Scientist: The target is signal peptidase I from Actinomycetes: MAWWIRVTVRGHSMSPTLHDGQRLVARRLRRHPRRGDVIVFRVPDDELPHRIKRVAAVAGDPLPDWLAPALPGLSHVPPGHVAVVGDNPRSQDSRQLGLVDCRDVLGRVPGT

The starting binder is a nanobody, numbered sequentially along its chain: EVQLVESGGGLVQAGGSLRLSCVASGINIDNHFLAWYRQPPGNERDWVATIEDDETDYADSVKGRFTVSRDNAKNTLYLQMNSLEPEDTATYYCWDDDEKIWGQGTLVTVSS

Modelled complex:
Amino acid sequence: MAWWIRVTVRGHSMSPTLHDGQRLVARRLRRHPRRGDVIVFRVPDDELPHRIKRVAAVAGDPLPDWLAPALPGLSHVPPGHVAVVGDNPRSQDSRQLGLVDCRDVLGRVPGT
Amino acid sequence: EVQLVESGGGLVQAGGSLRLSCVASGINIDNHFLAWYRQPPGNERDWVATIEDDETDYADSVKGRFTVSRDNAKNTLYLQMNSLEPEDTATYYCWDDDEKIWGQGTLVTVSS
């Protein structure tokens, strides 16, 4: 049984760390994502089959200052969720995507 | 003082073969997620091959030509590269995802 998936990077949200068209593997997580992990996750209503972003905050963390205004009524990341950000400062992040449910995480990109 | 050290790179003519070694010290690589990546001159680091337990996978561009393996008794990861092409020219890196460490790289140059 394979513990990874193949991934092709689409777009520039992880520039300069990852580049459009780059082929990778993502290792299936055996634990919840950690702060700093680059994760591949499914967004059900998104045009793309998956997104790739960096975990900025994990369950129990205070919401980052840049995110808190977009999620009024929350002070901390709730259980089972993470906040995400692209390495490209012009990319979408949890302000647009919302918090990512850990059940939607497909894997973590090694070497990032 | 955990280290990965690659060796076996060099200059080879197209159609030739090389075997790369990645020797681990300070850790036991048994059951680790291990991978080979390569960085062509002026380009980004790309995934080449992965091994975890007895399962392997390869980038499409190298499948059928490259074989990843390991010898747990020698604490060494290998990449056998056959039918080399000029587009295989790159610095090759090994990665241990359980220890989160890179080797320093070994240069492979494939001439026409």

Colleague: None of these binders has been made or tested; all structures and binding effects are predictions.

Scientist: The binder's Lys100, in CDR3, sits near the target's Arg108, another positive charge. What does K100Q do?

Colleague: Computed binding stays about level. Gln100 only grazes Arg108, and removing the charge apparently gains little by itself.

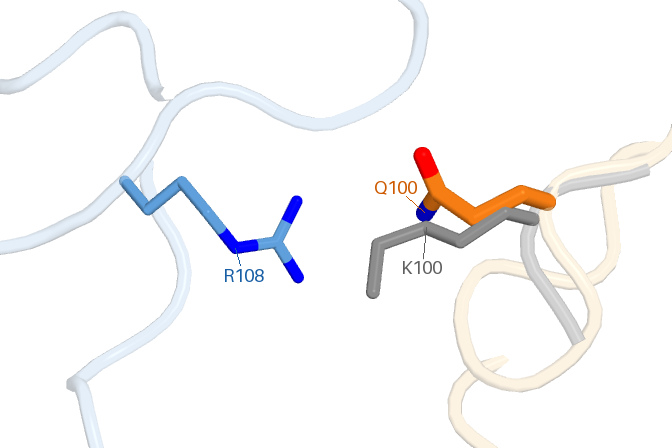
K100Q beside target Arg108, with the old side chain gray, the new one orange and target residues blue. Dashes in these pictures mark polar contacts in a single prediction; a bond that most other predictions lack is treated as absent in the text.

Scientist: What about T50S with D97I? Thr50 in CDR2 rests against target Trp4, while Asp97 in CDR3 forms salt bridges with target Arg27 and Arg108 and touches Pro110.

Colleague: Predicted binding is far weaker than for the starting design, with no reliable placement of the binder. Isoleucine cannot form those salt bridges, a plausible cause, but this mutant doesn't separate the two substitutions.

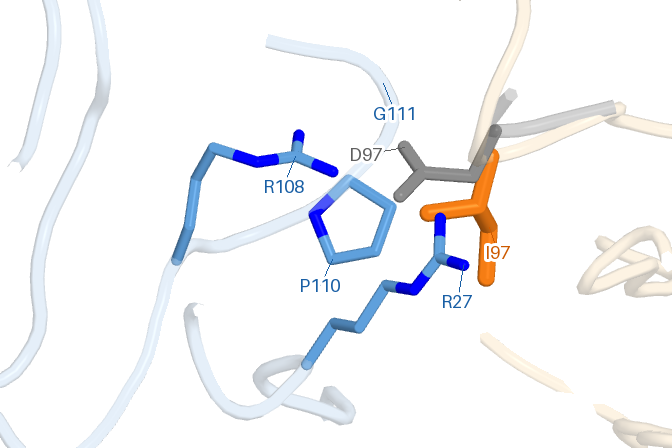
D97I laid onto the earlier design's pose, with target Arg27, Arg108, Pro110 and Gly111.

Scientist: Glu55 in CDR2 touches target Met1 and hydrogen-bonds to the backbone of Met1 and Ala2. How does E55V fare?

Colleague: Predicted affinity is essentially unchanged, so the starting design stays. Val55 lies against target Trp4, which may offset the lost hydrogen bonds.

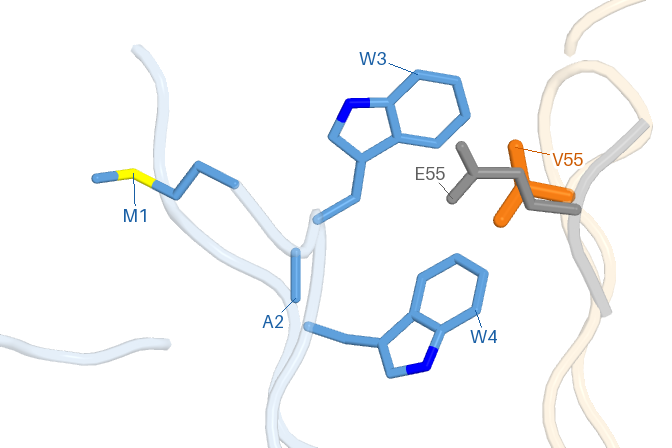
E55V with target Met1, Ala2, Trp3 and Trp4.

Scientist: And E52Q with D97F? Glu52 in CDR2 touches target Trp3 and pairs with Arg27 and Arg30, while the binder's Asp97 bridges target Arg27 and Arg108.

Colleague: Computed binding goes down sharply, and the binding mode becomes uncertain. Removing two acids from an arginine-rich surface probably hurts, though their shares are unknown.

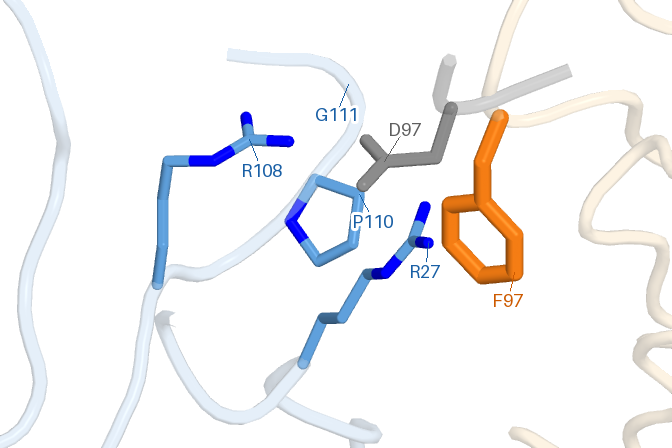
D97F with target Arg27, Arg108, Pro110 and Gly111.

Scientist: Asp98 in CDR3 also forms a salt bridge with target Arg27. What happens with D98I?

Colleague: This substitution alone is predicted to impair binding severely. No dependable complex emerges, which suggests that the charge pair helps anchor the loop.

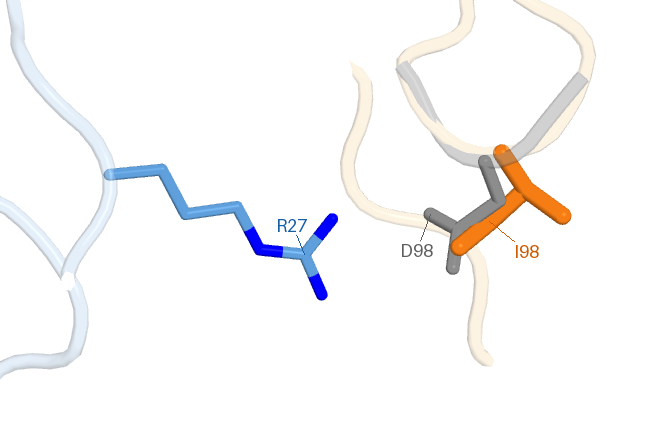
D98I beside target Arg27.

Scientist: What if that same partner of target Arg27 becomes aromatic, with D98W?

Colleague: Predicted affinity is again far lower, and the binder's position is unresolved. A large ring seems no more able than isoleucine to replace the carboxylate.

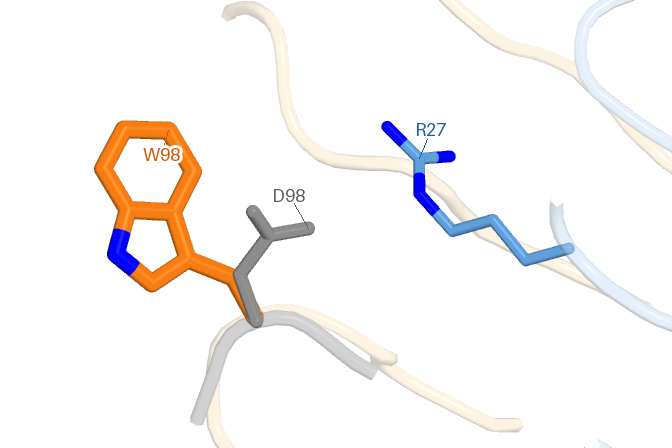
D98W beside target Arg27.

Scientist: Back at the binder's Lys100, near target Arg108, what does K100R do?

Colleague: Predicted binding is stronger, making this the best design so far. Arg100 forms a salt bridge with target Asp37 and lies against Arg108. Those contacts may outweigh the nearby positive charges of target Arg34 and Arg108, and a lost contact between binder Trp47 and target Leu24.

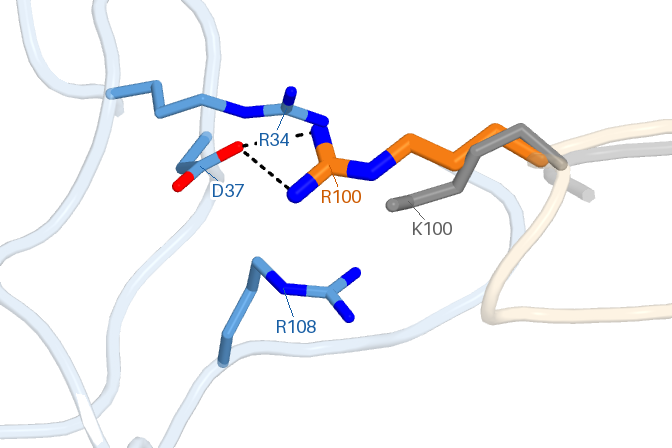
K100R with target Arg34, Asp37 and Arg108.

Scientist: On that design, how does D97N fare, changing the aspartate that bridges target Arg27 and Arg108?

Colleague: Predicted affinity decreases steeply, leaving no trustworthy arrangement of the pair. Asparagine is nearly the same size as aspartate but neutral, so the negative charge is probably what matters.

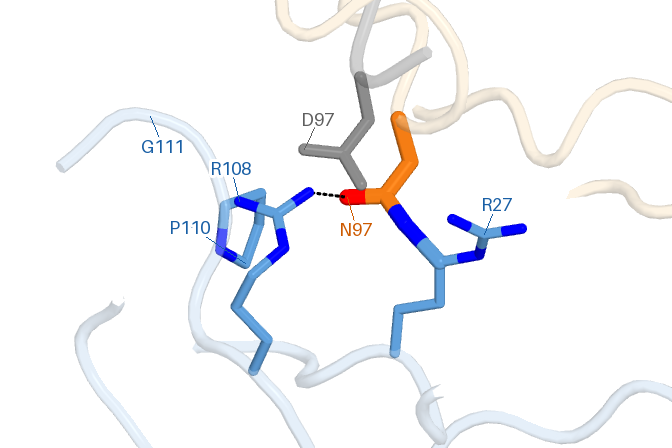
D97N with target Arg27, Arg108, Pro110 and Gly111.

Scientist: The binder's Arg100 pairs with target Asp37, touches Arg108 and lies near Arg34. What about R100N?

Colleague: Computed binding goes up, and Asn100 is carried forward. It only brushes target Arg108. The binder's framework Tyr37 now touches target Leu24 and hydrogen-bonds to the Val25 backbone, and binder Phe33 reaches Val25, while some contacts with target Pro110 and Gly111 disappear. Less repulsion and this shift in seating may both help. Charge alone can't explain it, since neutral glutamine makes no clear difference against lysine.

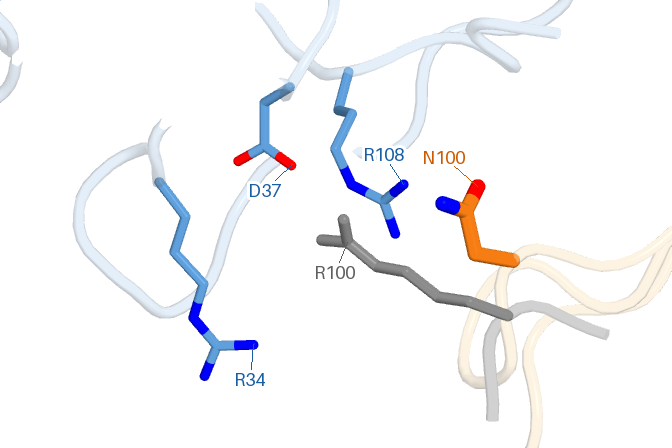
R100N with target Arg34, Asp37 and Arg108.

Scientist: Trp95 in CDR3 rests on target Pro110. What does W95L change?

Colleague: Predicted binding is much the same, so Trp95 stays. Leu95 touches target Pro110 and Gly111. Other binder residues gain contacts there while losing some at target Leu24 and Val25, perhaps an even trade.

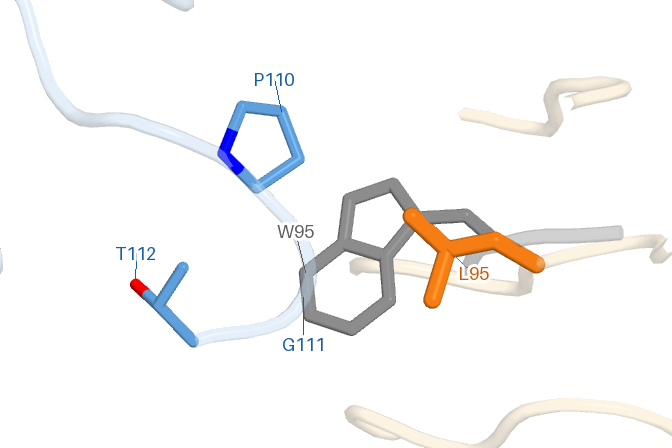
W95L with target Pro110, Gly111 and Thr112.

Scientist: How about D54S with N100K? Asp54 in CDR2 has no consistent target contact, and the binder's Asn100 just grazes target Arg108.

Colleague: Predicted affinity is lower than for the best design so far. Ser54 also lacks a regular partner, while Lys100 sits near target Arg31 and Arg108, and binder Tyr37 loses its contacts with target Leu24 and Val25. Renewed repulsion without a compensating salt bridge could explain it, though D54S may contribute.

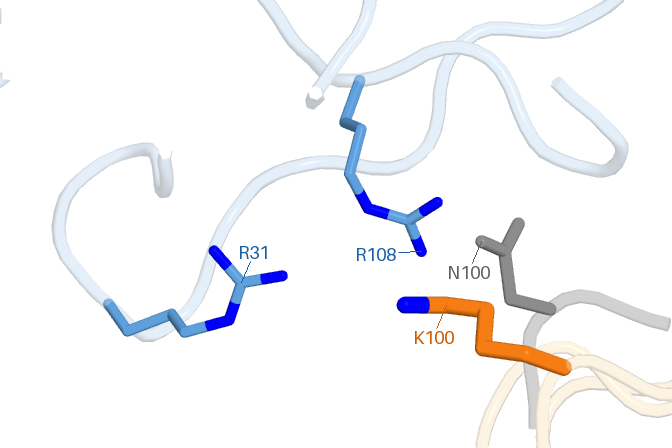
N100K with target Arg31 and Arg108.

Scientist: Phe33 in CDR1 nestles against target Trp4, Val25 and Arg27. What is the effect of F33L?

Colleague: Computed binding goes down a long way. Leu33 keeps Trp4 and Arg27 but misses Val25. The broad, flat ring probably fills this spot in a way leucine cannot.

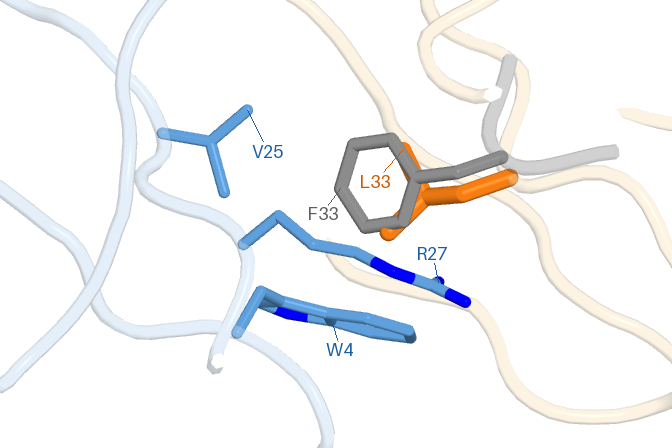
F33L with target Trp4, Val25 and Arg27.

Scientist: Asp57 in CDR2 touches and hydrogen-bonds to target Trp4 and forms a salt bridge with Arg6. And D57Y?

Colleague: It is predicted to impair binding greatly, and no convincing complex is found. Tyrosine removes the charge and adds bulk, and either could disrupt that site.

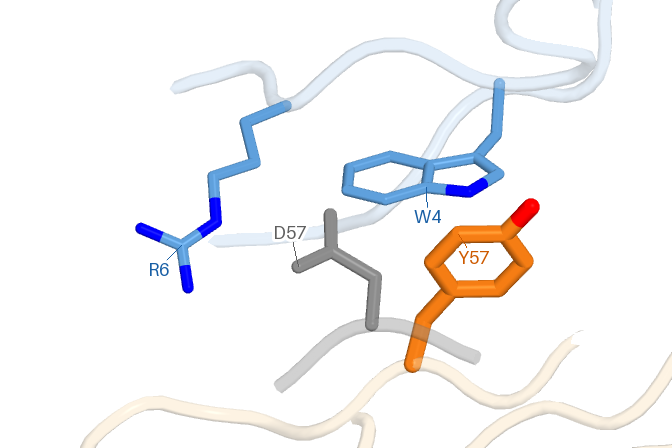
D57Y with target Trp4 and Arg6.

Scientist: Its neighbor in the binder, Thr56, makes only glancing contact with target Trp4. What does T56H do?

Colleague: Predicted affinity holds steady, and the substitution isn't kept. His56 likewise skims Trp4, so the position seems peripheral.

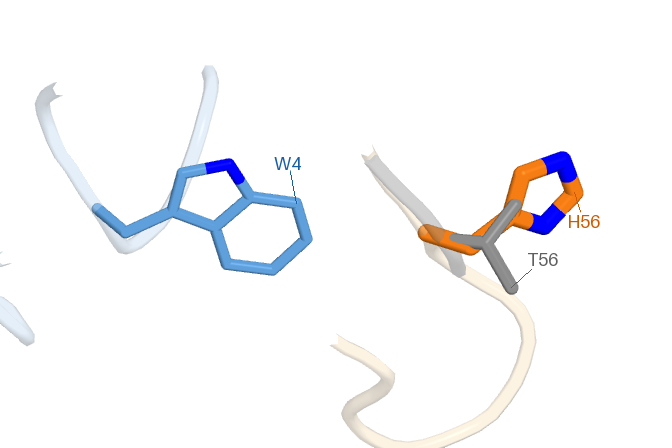
T56H beside target Trp4.

Scientist: What about T50V with E52H? The binder's Thr50 touches target Trp4, and its Glu52 pairs with target Arg27 and Arg30.

Colleague: Together they are predicted to improve binding, and both join the best design so far. Val50 contacts target Trp4 and Val25, His52 lies against target Trp3, and binder Trp102 gains a hydrogen bond to the backbone of target Thr112. Valine swaps a hydroxyl for a methyl, and histidine offers a ring. Better packing may outweigh the lost salt bridges, but neither substitution can be credited alone.

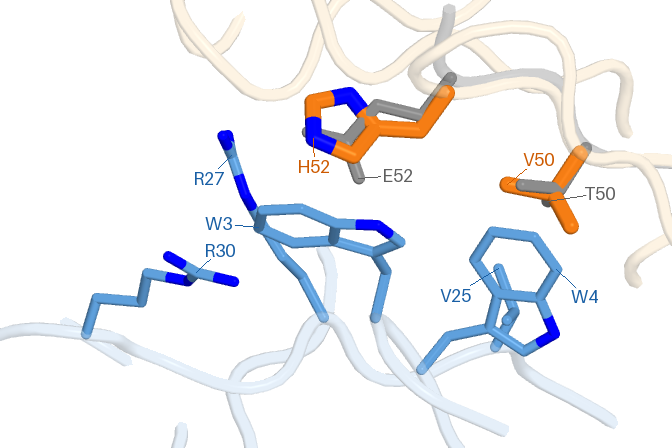
T50V and E52H with target Trp3, Trp4, Val25, Arg27 and Arg30.

Scientist: How does Y58D with D97N fare? The backbone of Tyr58 in CDR2 hydrogen-bonds to target Arg6. The binder's Asp97 bridges target Arg27 and Arg108, and its backbone also hydrogen-bonds to Arg108.

Colleague: Predicted binding is much weaker, with no settled position for the binder. D97N may be enough to account for that, given its effect alone, so this mutant says little about Y58D.

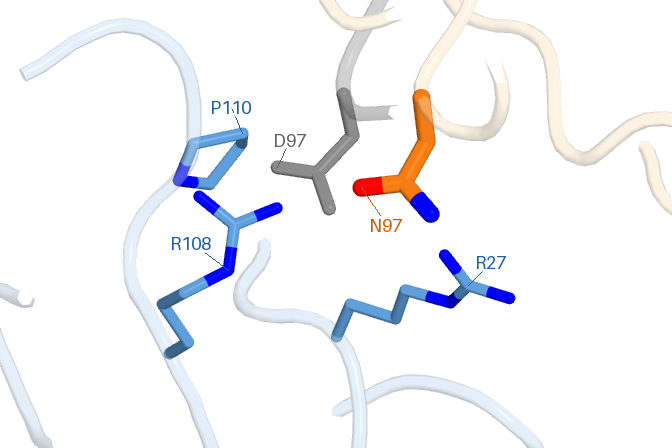
D97N with target Arg27, Arg108 and Pro110.

Scientist: And D53G with D97Y? Asp53 in CDR2 scarcely reaches target Trp3, while the binder's Asp97 holds those same two arginines.

Colleague: Predicted affinity decreases. Gly53 has no lasting contact. Tyr97 lies against target Val25, Arg27 and Pro110, hydrogen-bonds to the Val25 backbone and keeps its own backbone bond to Arg108. These contacts may partly compensate for the lost salt bridges, though the glycine's effect can't be separated.

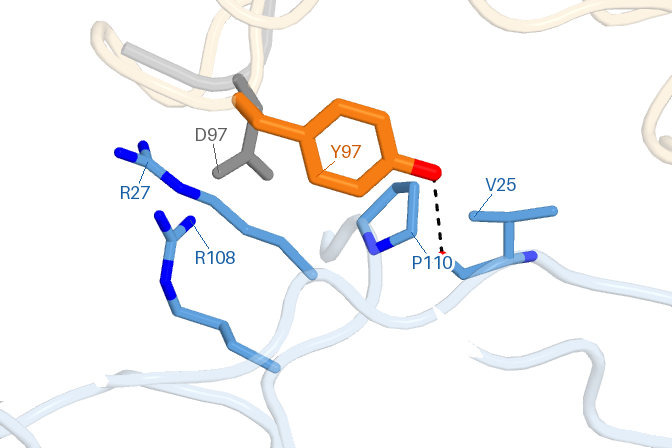
D97Y with target Val25, Arg27, Arg108 and Pro110.

Scientist: What does D97W do alone, replacing that partner of target Arg27 and Arg108?

Colleague: Computed binding goes down drastically, and the complex can't be placed reliably. Tryptophan lacks the charge and may also be too bulky.

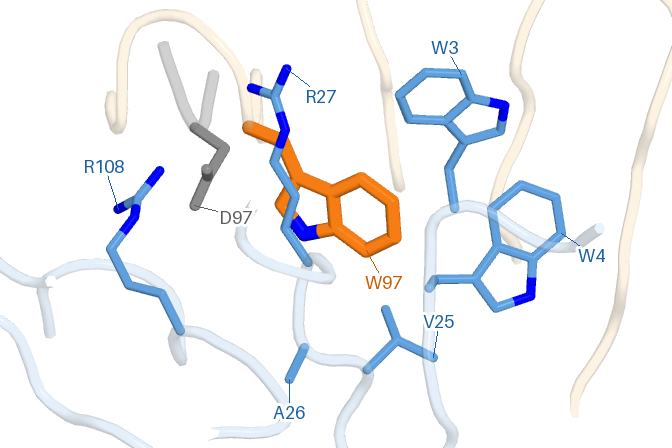
D97W with target residues including Val25, Arg27 and Arg108.

Scientist: Which design is best overall?

Colleague: The one carrying T50V, E52H and K100N, whose predicted binding is far stronger than the starting design's: EVQLVESGGGLVQAGGSLRLSCVASGINIDNHFLAWYRQPPGNERDWVAVIHDDETDYADSVKGRFTVSRDNAKNTLYLQMNSLEPEDTATYYCWDDDENIWGQGTLVTVSS

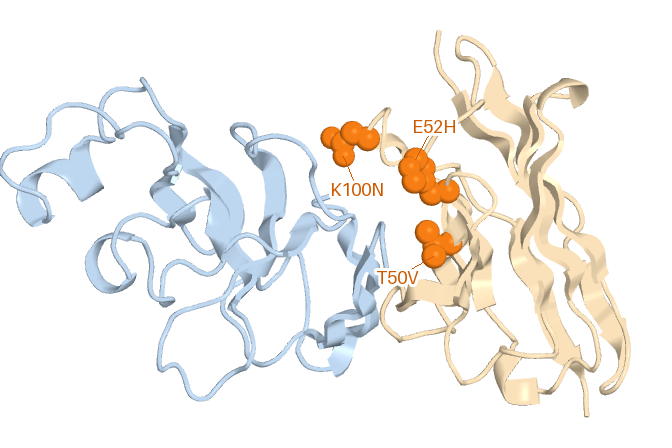
The final complex, with the target pale blue, the binder pale orange and side chains that differ from the start as orange spheres.

Scientist: So what does this target want from a binder?

Colleague: The predictions favor acids facing its arginines: binder Asp97 against target Arg27 and Arg108, Asp98 against Arg27, and Asp57 against Arg6. They also favor close packing on target Trp3, Trp4 and Val25, supplied by the binder's aromatic Phe33 and the combination of Val50 and His52. Framework Tyr37 and Trp47 cover target Leu24 and Val25, though no mutant probes them.

At binder position 100, small, neutral asparagine is preferred, while positions 55, 56 and 95 tolerate the substitutions tried. The predictions argue against restoring lysine at 100, shrinking Phe33 to leucine, or trading the aspartates at 57, 97 and 98 for neutral or hydrophobic side chains.